# Mutating a nanobody against a bacterial acyl carrier protein

The target is a bacterial acyl carrier protein: MKEYIPKIRAFIFENFLFDAEEDSLQNESSFLEQGIIDSTGVLELVEWLEEEFSITVDDDELIPENLDSVLLLSAYIDRKKQA

The starting nanobody, numbered sequentially along its chain: QVQLVESGGGLVQPGGSLRLSCAASGFDSSKFKILLMGWFRQAPGQGLEAVAAIVVNSGSTYYADSVKGRFTISRDNSKNTLYLQMNSLRAEDTAVYYCAAYVSDRDDPWDIESYWGQGTLVTVSS

The predicted pose of the binder on its target:
Amino acid sequence: MKEYIPKIRAFIFENFLFDAEEDSLQNESSFLEQGIIDSTGVLELVEWLEEEFSITVDDDELIPENLDSVLLLSAYIDRKKQA
Amino acid sequence: QVQLVESGGGLVQPGGSLRLSCAASGFDSSKFKILLMGWFRQAPGQGLEAVAAIVVNSGSTYYADSVKGRFTISRDNSKNTLYLQMNSLRAEDTAVYYCAAYVSDRDDPWDIESYWGQGTLVTVSS
């Protein structure tokens, strides 16, 4: 099991989903569609990603395809660490 | 207009196999970008459970622990079709299976919308 998913979920629940049940967030679900994170919250997420995973998020990588769900984030981190 | 249509459900005995298909239509690639596709299921009296997913840009796949080693998700890029190969089926796999796609608007990339099929029933019974 990739360790990224548990860390990502913990961050989302700690910072964006206060007092929410574990099953309120599916790993596939869009943060933006569900209103969990707005566009300004994405910047906080990116700052955390860079620090937690020791990666650099380039400006052209600031897109929902990389960032808008637990699974998309996990796939993105994996790509950045394999580089 | 965007549509997802599942097929391949039916009645099968334990230990059997089924292959589900999900045909995606109405996705103008100049206007929309599919980010992630997946299979979800809902058994009678249960909540919605994520079964398998594929991240479109990387091909990375994810599976629920209950189906790992038995189910395989795949996608045919040329036909925009999602598949779920289900082997070694068990009674607890009985559910309505839904295909879903999470889609970004290329003109407003932060406008994300999910699209869902009607569902296809899989019954595993001896």

All structures and binding effects described here come from computation, not from measurement.

## Candidate 1: Y102Q

Y102Q, in the nanobody's CDR3, is predicted to be harmful. The tyrosine lies against the target loop residues E28, S29 and S30, whereas the glutamine variant cannot be placed reliably on the target. A broad aromatic ring probably supports this loop better than a thin, flexible amide, although there are no dependable new contacts to compare. The starting design remains the running best.

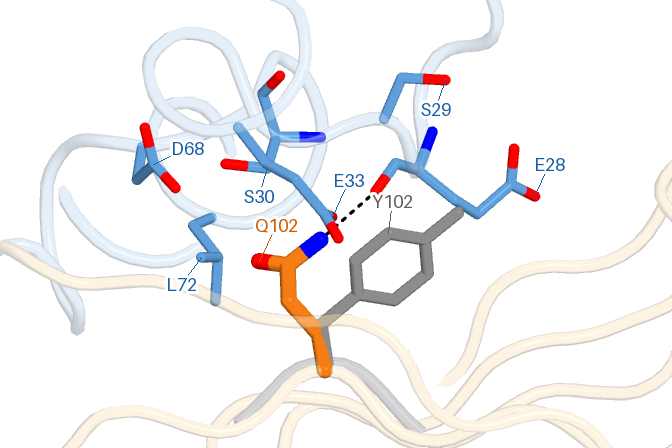
Y102Q near target E28, S29, S30 and E33, with the old side chain in gray, the new one in orange and target residues in blue. Here and below, any dashes link polar atoms that lie close in one sampled model; the discussion ignores those that don't recur across predictions.

## Candidate 2: S58D

With S58D in CDR2, computed binding goes up. Serine only grazes target A75 and R79, while aspartate rests against R79 and forms a salt bridge with it. The binder's neighboring N57 loses its hydrogen bond to that arginine, so the charge pair appears to be worth more than the neutral bond it displaces. S58D is carried forward into the running best.

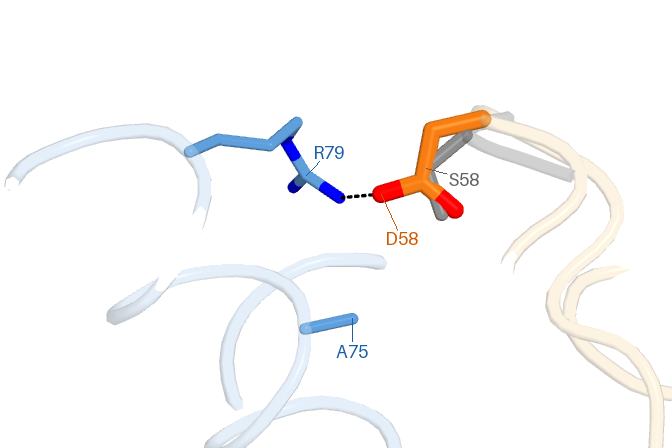
S58D beside target A75 and R79.

## Candidate 3: Y102Q

Y102Q, now made alongside D58, sends computed binding down. Glutamine hydrogen-bonds to the backbone of target E28 and touches S30, but lacks the tyrosine's packing against E28 and S29. Elsewhere, binder I112 gains contact with target E33, and binder L48 loses its backbone hydrogen bond to target Q26. A new polar bond seems a poor exchange for the surface the ring covers, and Y102 stays.

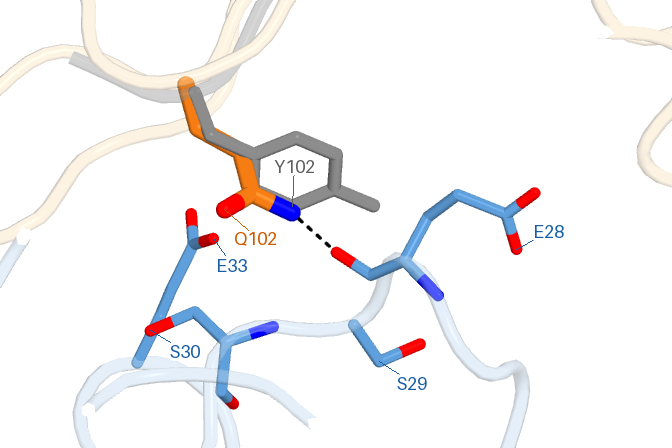
Y102Q with target E28, S29, S30 and E33.

## Candidate 4: A53D

The CDR2 mutation A53D is predicted to be very harmful. Alanine sits against target E28, and the aspartate variant yields no trustworthy bound arrangement. The likely cause is that a larger, negatively charged group is forced next to a target carboxylate, bringing both crowding and repulsion. The running best keeps A53.

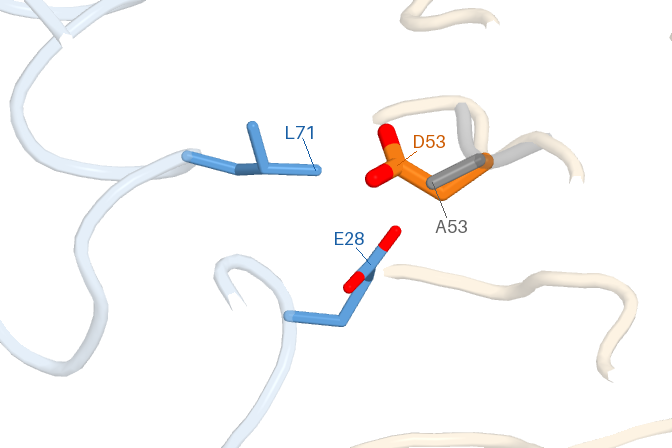
A53D laid onto the earlier design's pose, with target E28 and L71.

## Candidate 5: N57I

N57I, also in CDR2, is predicted to be helpful. Asparagine touches target E65 and hydrogen-bonds to it, while isoleucine only brushes target E65, N66 and R79. Binder K33 gains packing against E65, and binder S60 loses contact with target M1.

These contacts do not readily explain the gain. One possibility is that the asparagine's hydrogen bond scarcely repays the cost of stripping water from its amide. N57I joins S58D in the running best.

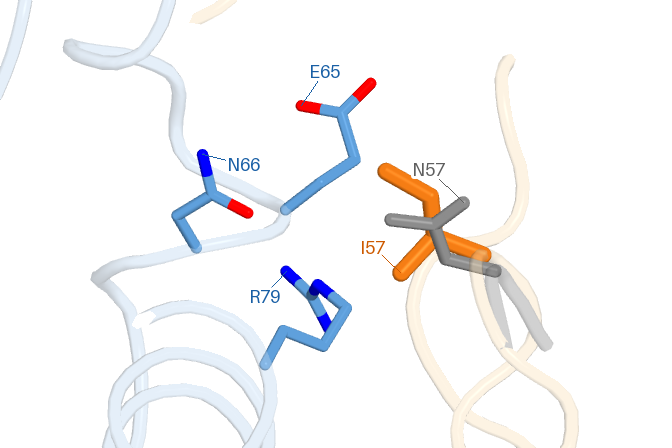
N57I near target E65, N66 and R79.

## Candidate 6: Y102Q

On the N57I/S58D background, computed binding goes down with Y102Q. Glutamine again finds the backbone of target E28, but this time retains none of the ring's packing along E28, S29 and S30. The same direction of change on three backgrounds suggests that covering this loop matters whatever the CDR2 mutations contribute. The tyrosine is retained.

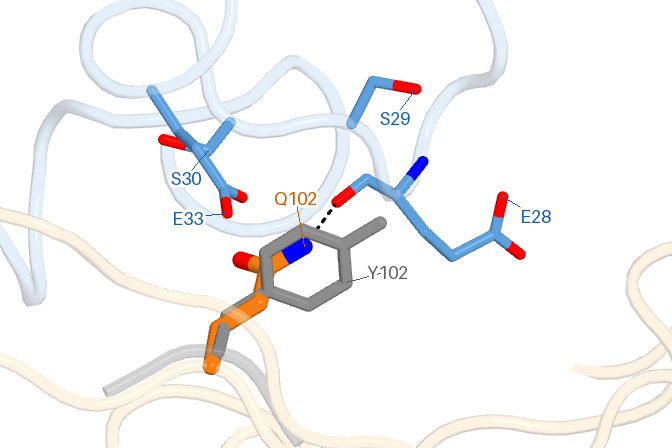
Y102Q alongside target E28, S29, S30 and E33.

## Candidate 7: L35F

In CDR1, L35F is predicted to be harmful. Leucine nestles against target P64, E65 and L72, and phenylalanine keeps only E65 and L72. Binder Y102 also loses its contacts with target E28 and S29. The rigid ring may be too bulky for this site, shifting the fit enough to disturb CDR3. The mutation is dropped.

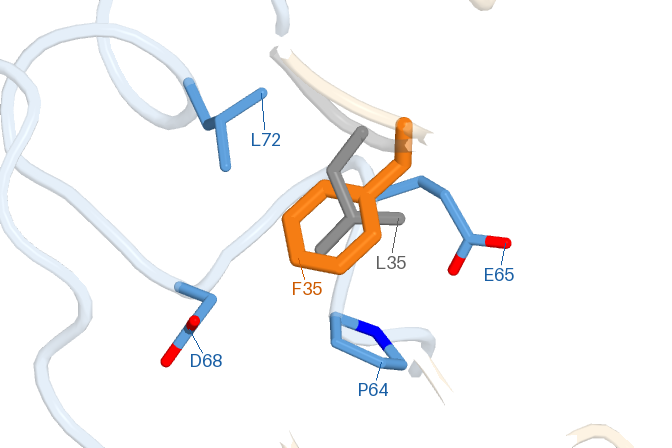
L35F among target P64, E65, D68 and L72.

## Candidate 8: L35V

L35V leaves computed binding about where it was. The shorter valine still meets target E65 and L72 but no longer reaches P64. Since valine and phenylalanine both give up P64, that loss alone is unlikely to explain the phenylalanine result, which points more toward bulk and the disturbance at binder Y102. The running best is unchanged.

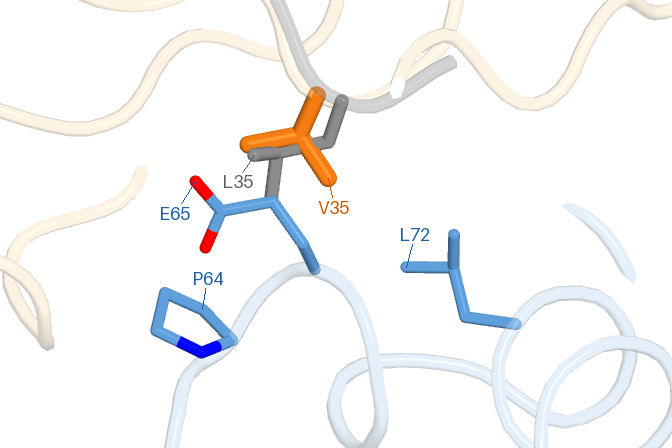
L35V with target P64, E65, D68 and L72.

## Candidate 9: S60T

The prediction for S60T, in CDR2, is that it is harmless but brings no gain. Serine makes only glancing contact with target A75, and threonine, with its extra methyl group, settles against both A75 and M1. The added contact may count for little because it is small and partly involves the end of the target chain. Serine stays.

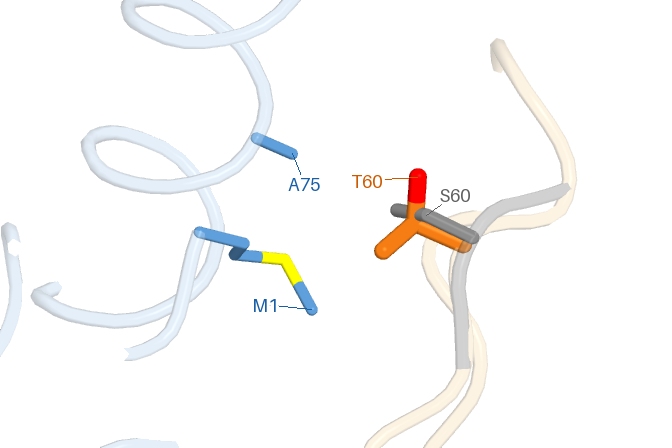
S60T beside target M1 and A75.

## Candidate 10: S114T

Computed binding goes down sharply with S114T in CDR3. Serine hydrogen-bonds to target E33 through both backbone and side chain, and threonine preserves those bonds. The visible loss is nearby, where binder I112 comes away from target L32. The added methyl group may nudge the loop out of position, though the contacts hardly account for so large an effect. S114T is not kept.

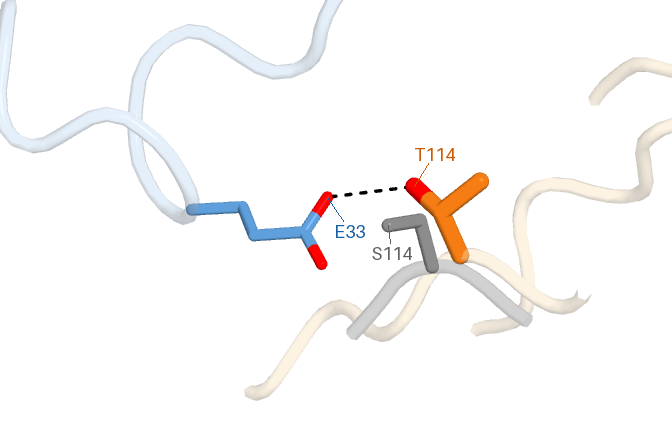
S114T next to target E33.

## Candidate 11: S114D

S114D is predicted to be strongly harmful. The serine's hydrogen bonds to target E33 disappear, and aspartate puts a negative charge close to that glutamate. Binder L48 loses its bond to target Q26, while binder Y102 and I112 lose packing against target S30 and L32, respectively. A new contact between binder Y62 and target S74 does not compensate. Repulsion plausibly unsettles this whole side of the interface, and the running best keeps serine.

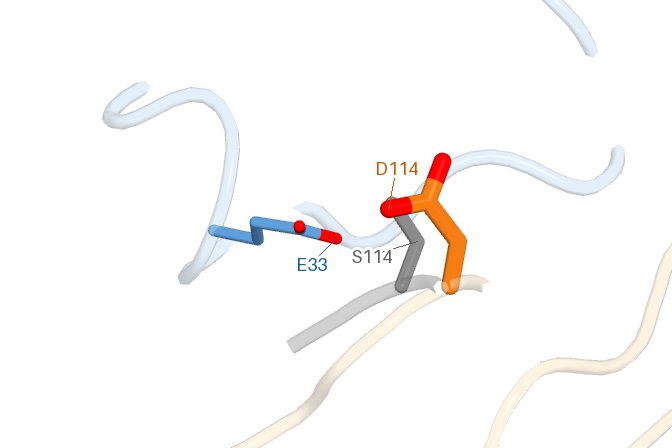
S114D with target E33.

## Candidate 12: S60R

S60R brings computed binding down. Where serine just skims target A75, arginine lies against A75 and D78 and forms a salt bridge with D78. It also comes close to the positive charge of target R79, the partner of binder D58. That repulsion, together with the cost of ordering a long side chain, may outweigh the new bridge. The mutation is set aside.

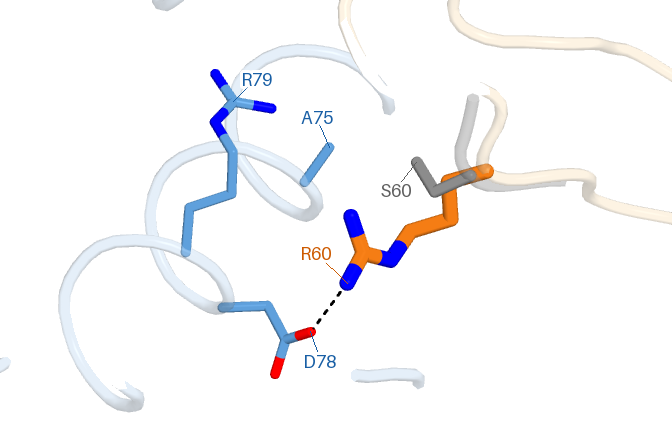
S60R near target A75, D78 and R79.

## Candidate 13: W110M

W110M, in CDR3, is predicted to be harmless, with computed binding about level. Tryptophan covers a hydrophobic patch made of target L32, V42, L62, I63 and P64. The methionine variant is modelled in a different pose, where the new side chain touches target I5 instead. Because the whole arrangement changes, the result does not show that methionine can fill the tryptophan's site. W110 remains in the running best.

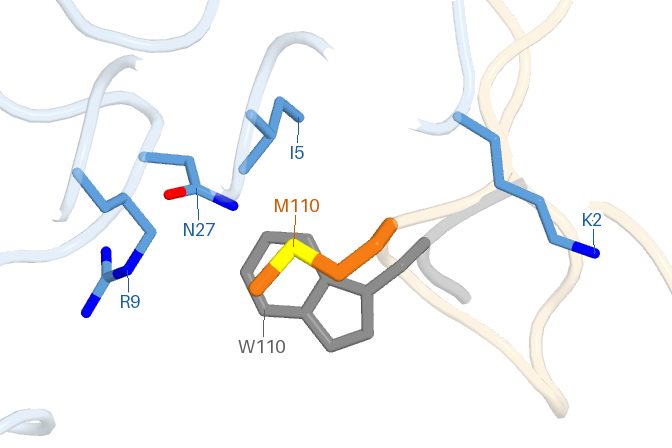
W110M with the old binder laid onto the new pose, showing target K2, I5, R9 and N27.

## Candidate 14: D58S

The reversion D58S drives computed binding far down. The salt bridge and packing with target R79 vanish, leaving serine in faint contact with A75 and R79, and binder P109 also loses its contact with target P64. Together with the earlier S58D result, this supports the inference that the charge pair is an important anchor. D58 is retained.

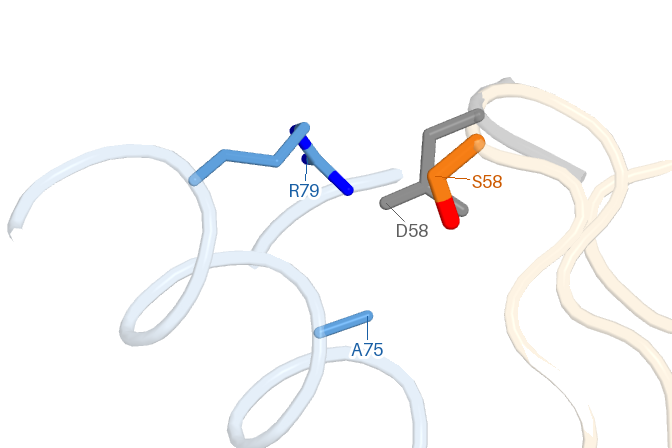
D58S beside target A75 and R79.

## Candidate 15: S114K

S114K is predicted to be very harmful. Although lysine could in principle pair with target E33, it hardly touches that residue, and the serine's hydrogen bonds are lost. Neutral, acidic and basic replacements have now all fared badly here, which suggests that small size and exact geometry matter more than complementary charge. The running best is unchanged.

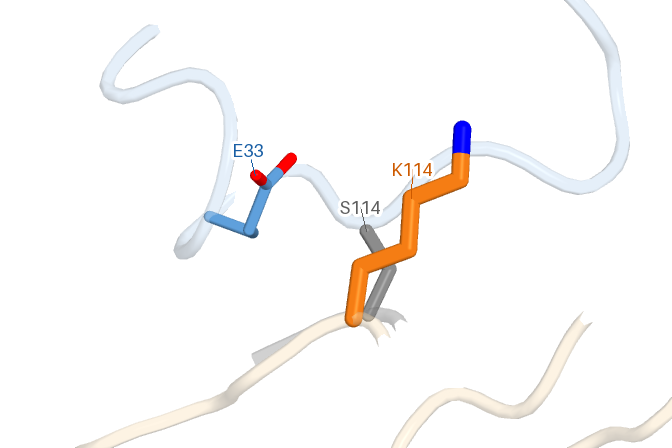
S114K near target E33.

## Candidate 16: L35I

With L35I, computed binding goes up. Isoleucine meets the same target residues as leucine, P64, E65 and L72, while binder K33 stops packing against E65 but keeps its salt bridge there. The contacts alone do not explain the improvement. Branching closer to the backbone may give a better fit, provided the side chain has the reach that valine lacks and avoids the bulk of phenylalanine. L35I is carried forward.

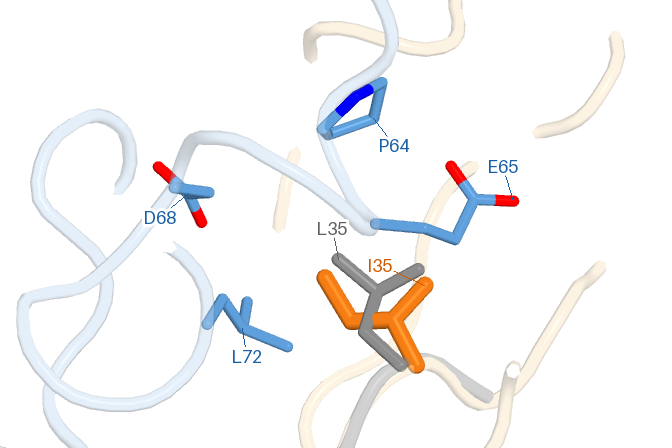
L35I among target P64, E65, D68 and L72.

## The design with L35I/N57I/S58D

The best design overall carries L35I/N57I/S58D. Its predicted binding is far better than that of the starting nanobody, and its interface is modelled with confidence.

Its sequence is: QVQLVESGGGLVQPGGSLRLSCAASGFDSSKFKIILMGWFRQAPGQGLEAVAAIVVIDGSTYYADSVKGRFTISRDNSKNTLYLQMNSLRAEDTAVYYCAAYVSDRDDPWDIESYWGQGTLVTVSS

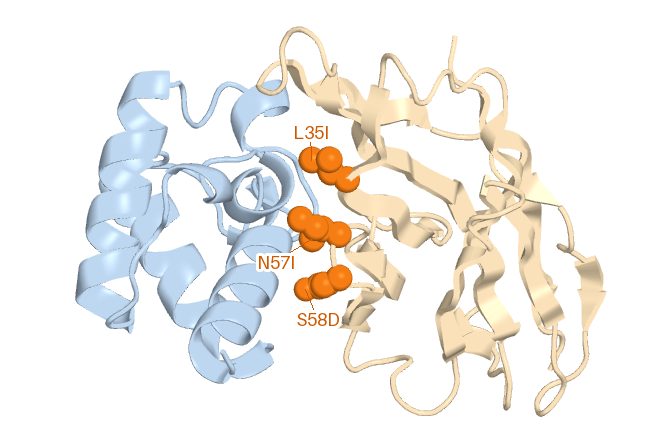
The whole complex, with the target in pale blue, the binder in pale orange and the side chains of L35I/N57I/S58D as orange spheres.

## What this target wants from a binder

The predictions favor an aspartate at binder position 58 to pair with target R79, a tyrosine at 102 to cover the target loop from E28 to S30, and a small serine at 114 to hydrogen-bond with target E33. At binder position 35 they favor a medium-sized aliphatic side chain against target P64, E65 and L72, with isoleucine the best of those tried. Isoleucine is also preferred to asparagine at 57, where it rests against target E65 in the final model.

Binder W110 and I112 cover the hydrophobic surface around target L32 and P64, although the need for tryptophan itself is unsettled. Binder L36, V55 and Y62 line the target helix bearing L71, L72 and A75, and binder K33 pairs with target E65, but these positions are untested.

The predictions disfavor acidic side chains at binder positions 53 and 114, which face target glutamates. They also count against enlarging 114 even by a methyl group, putting phenylalanine at 35, trading the ring at 102 for glutamine, and placing arginine at 60 beside target R79.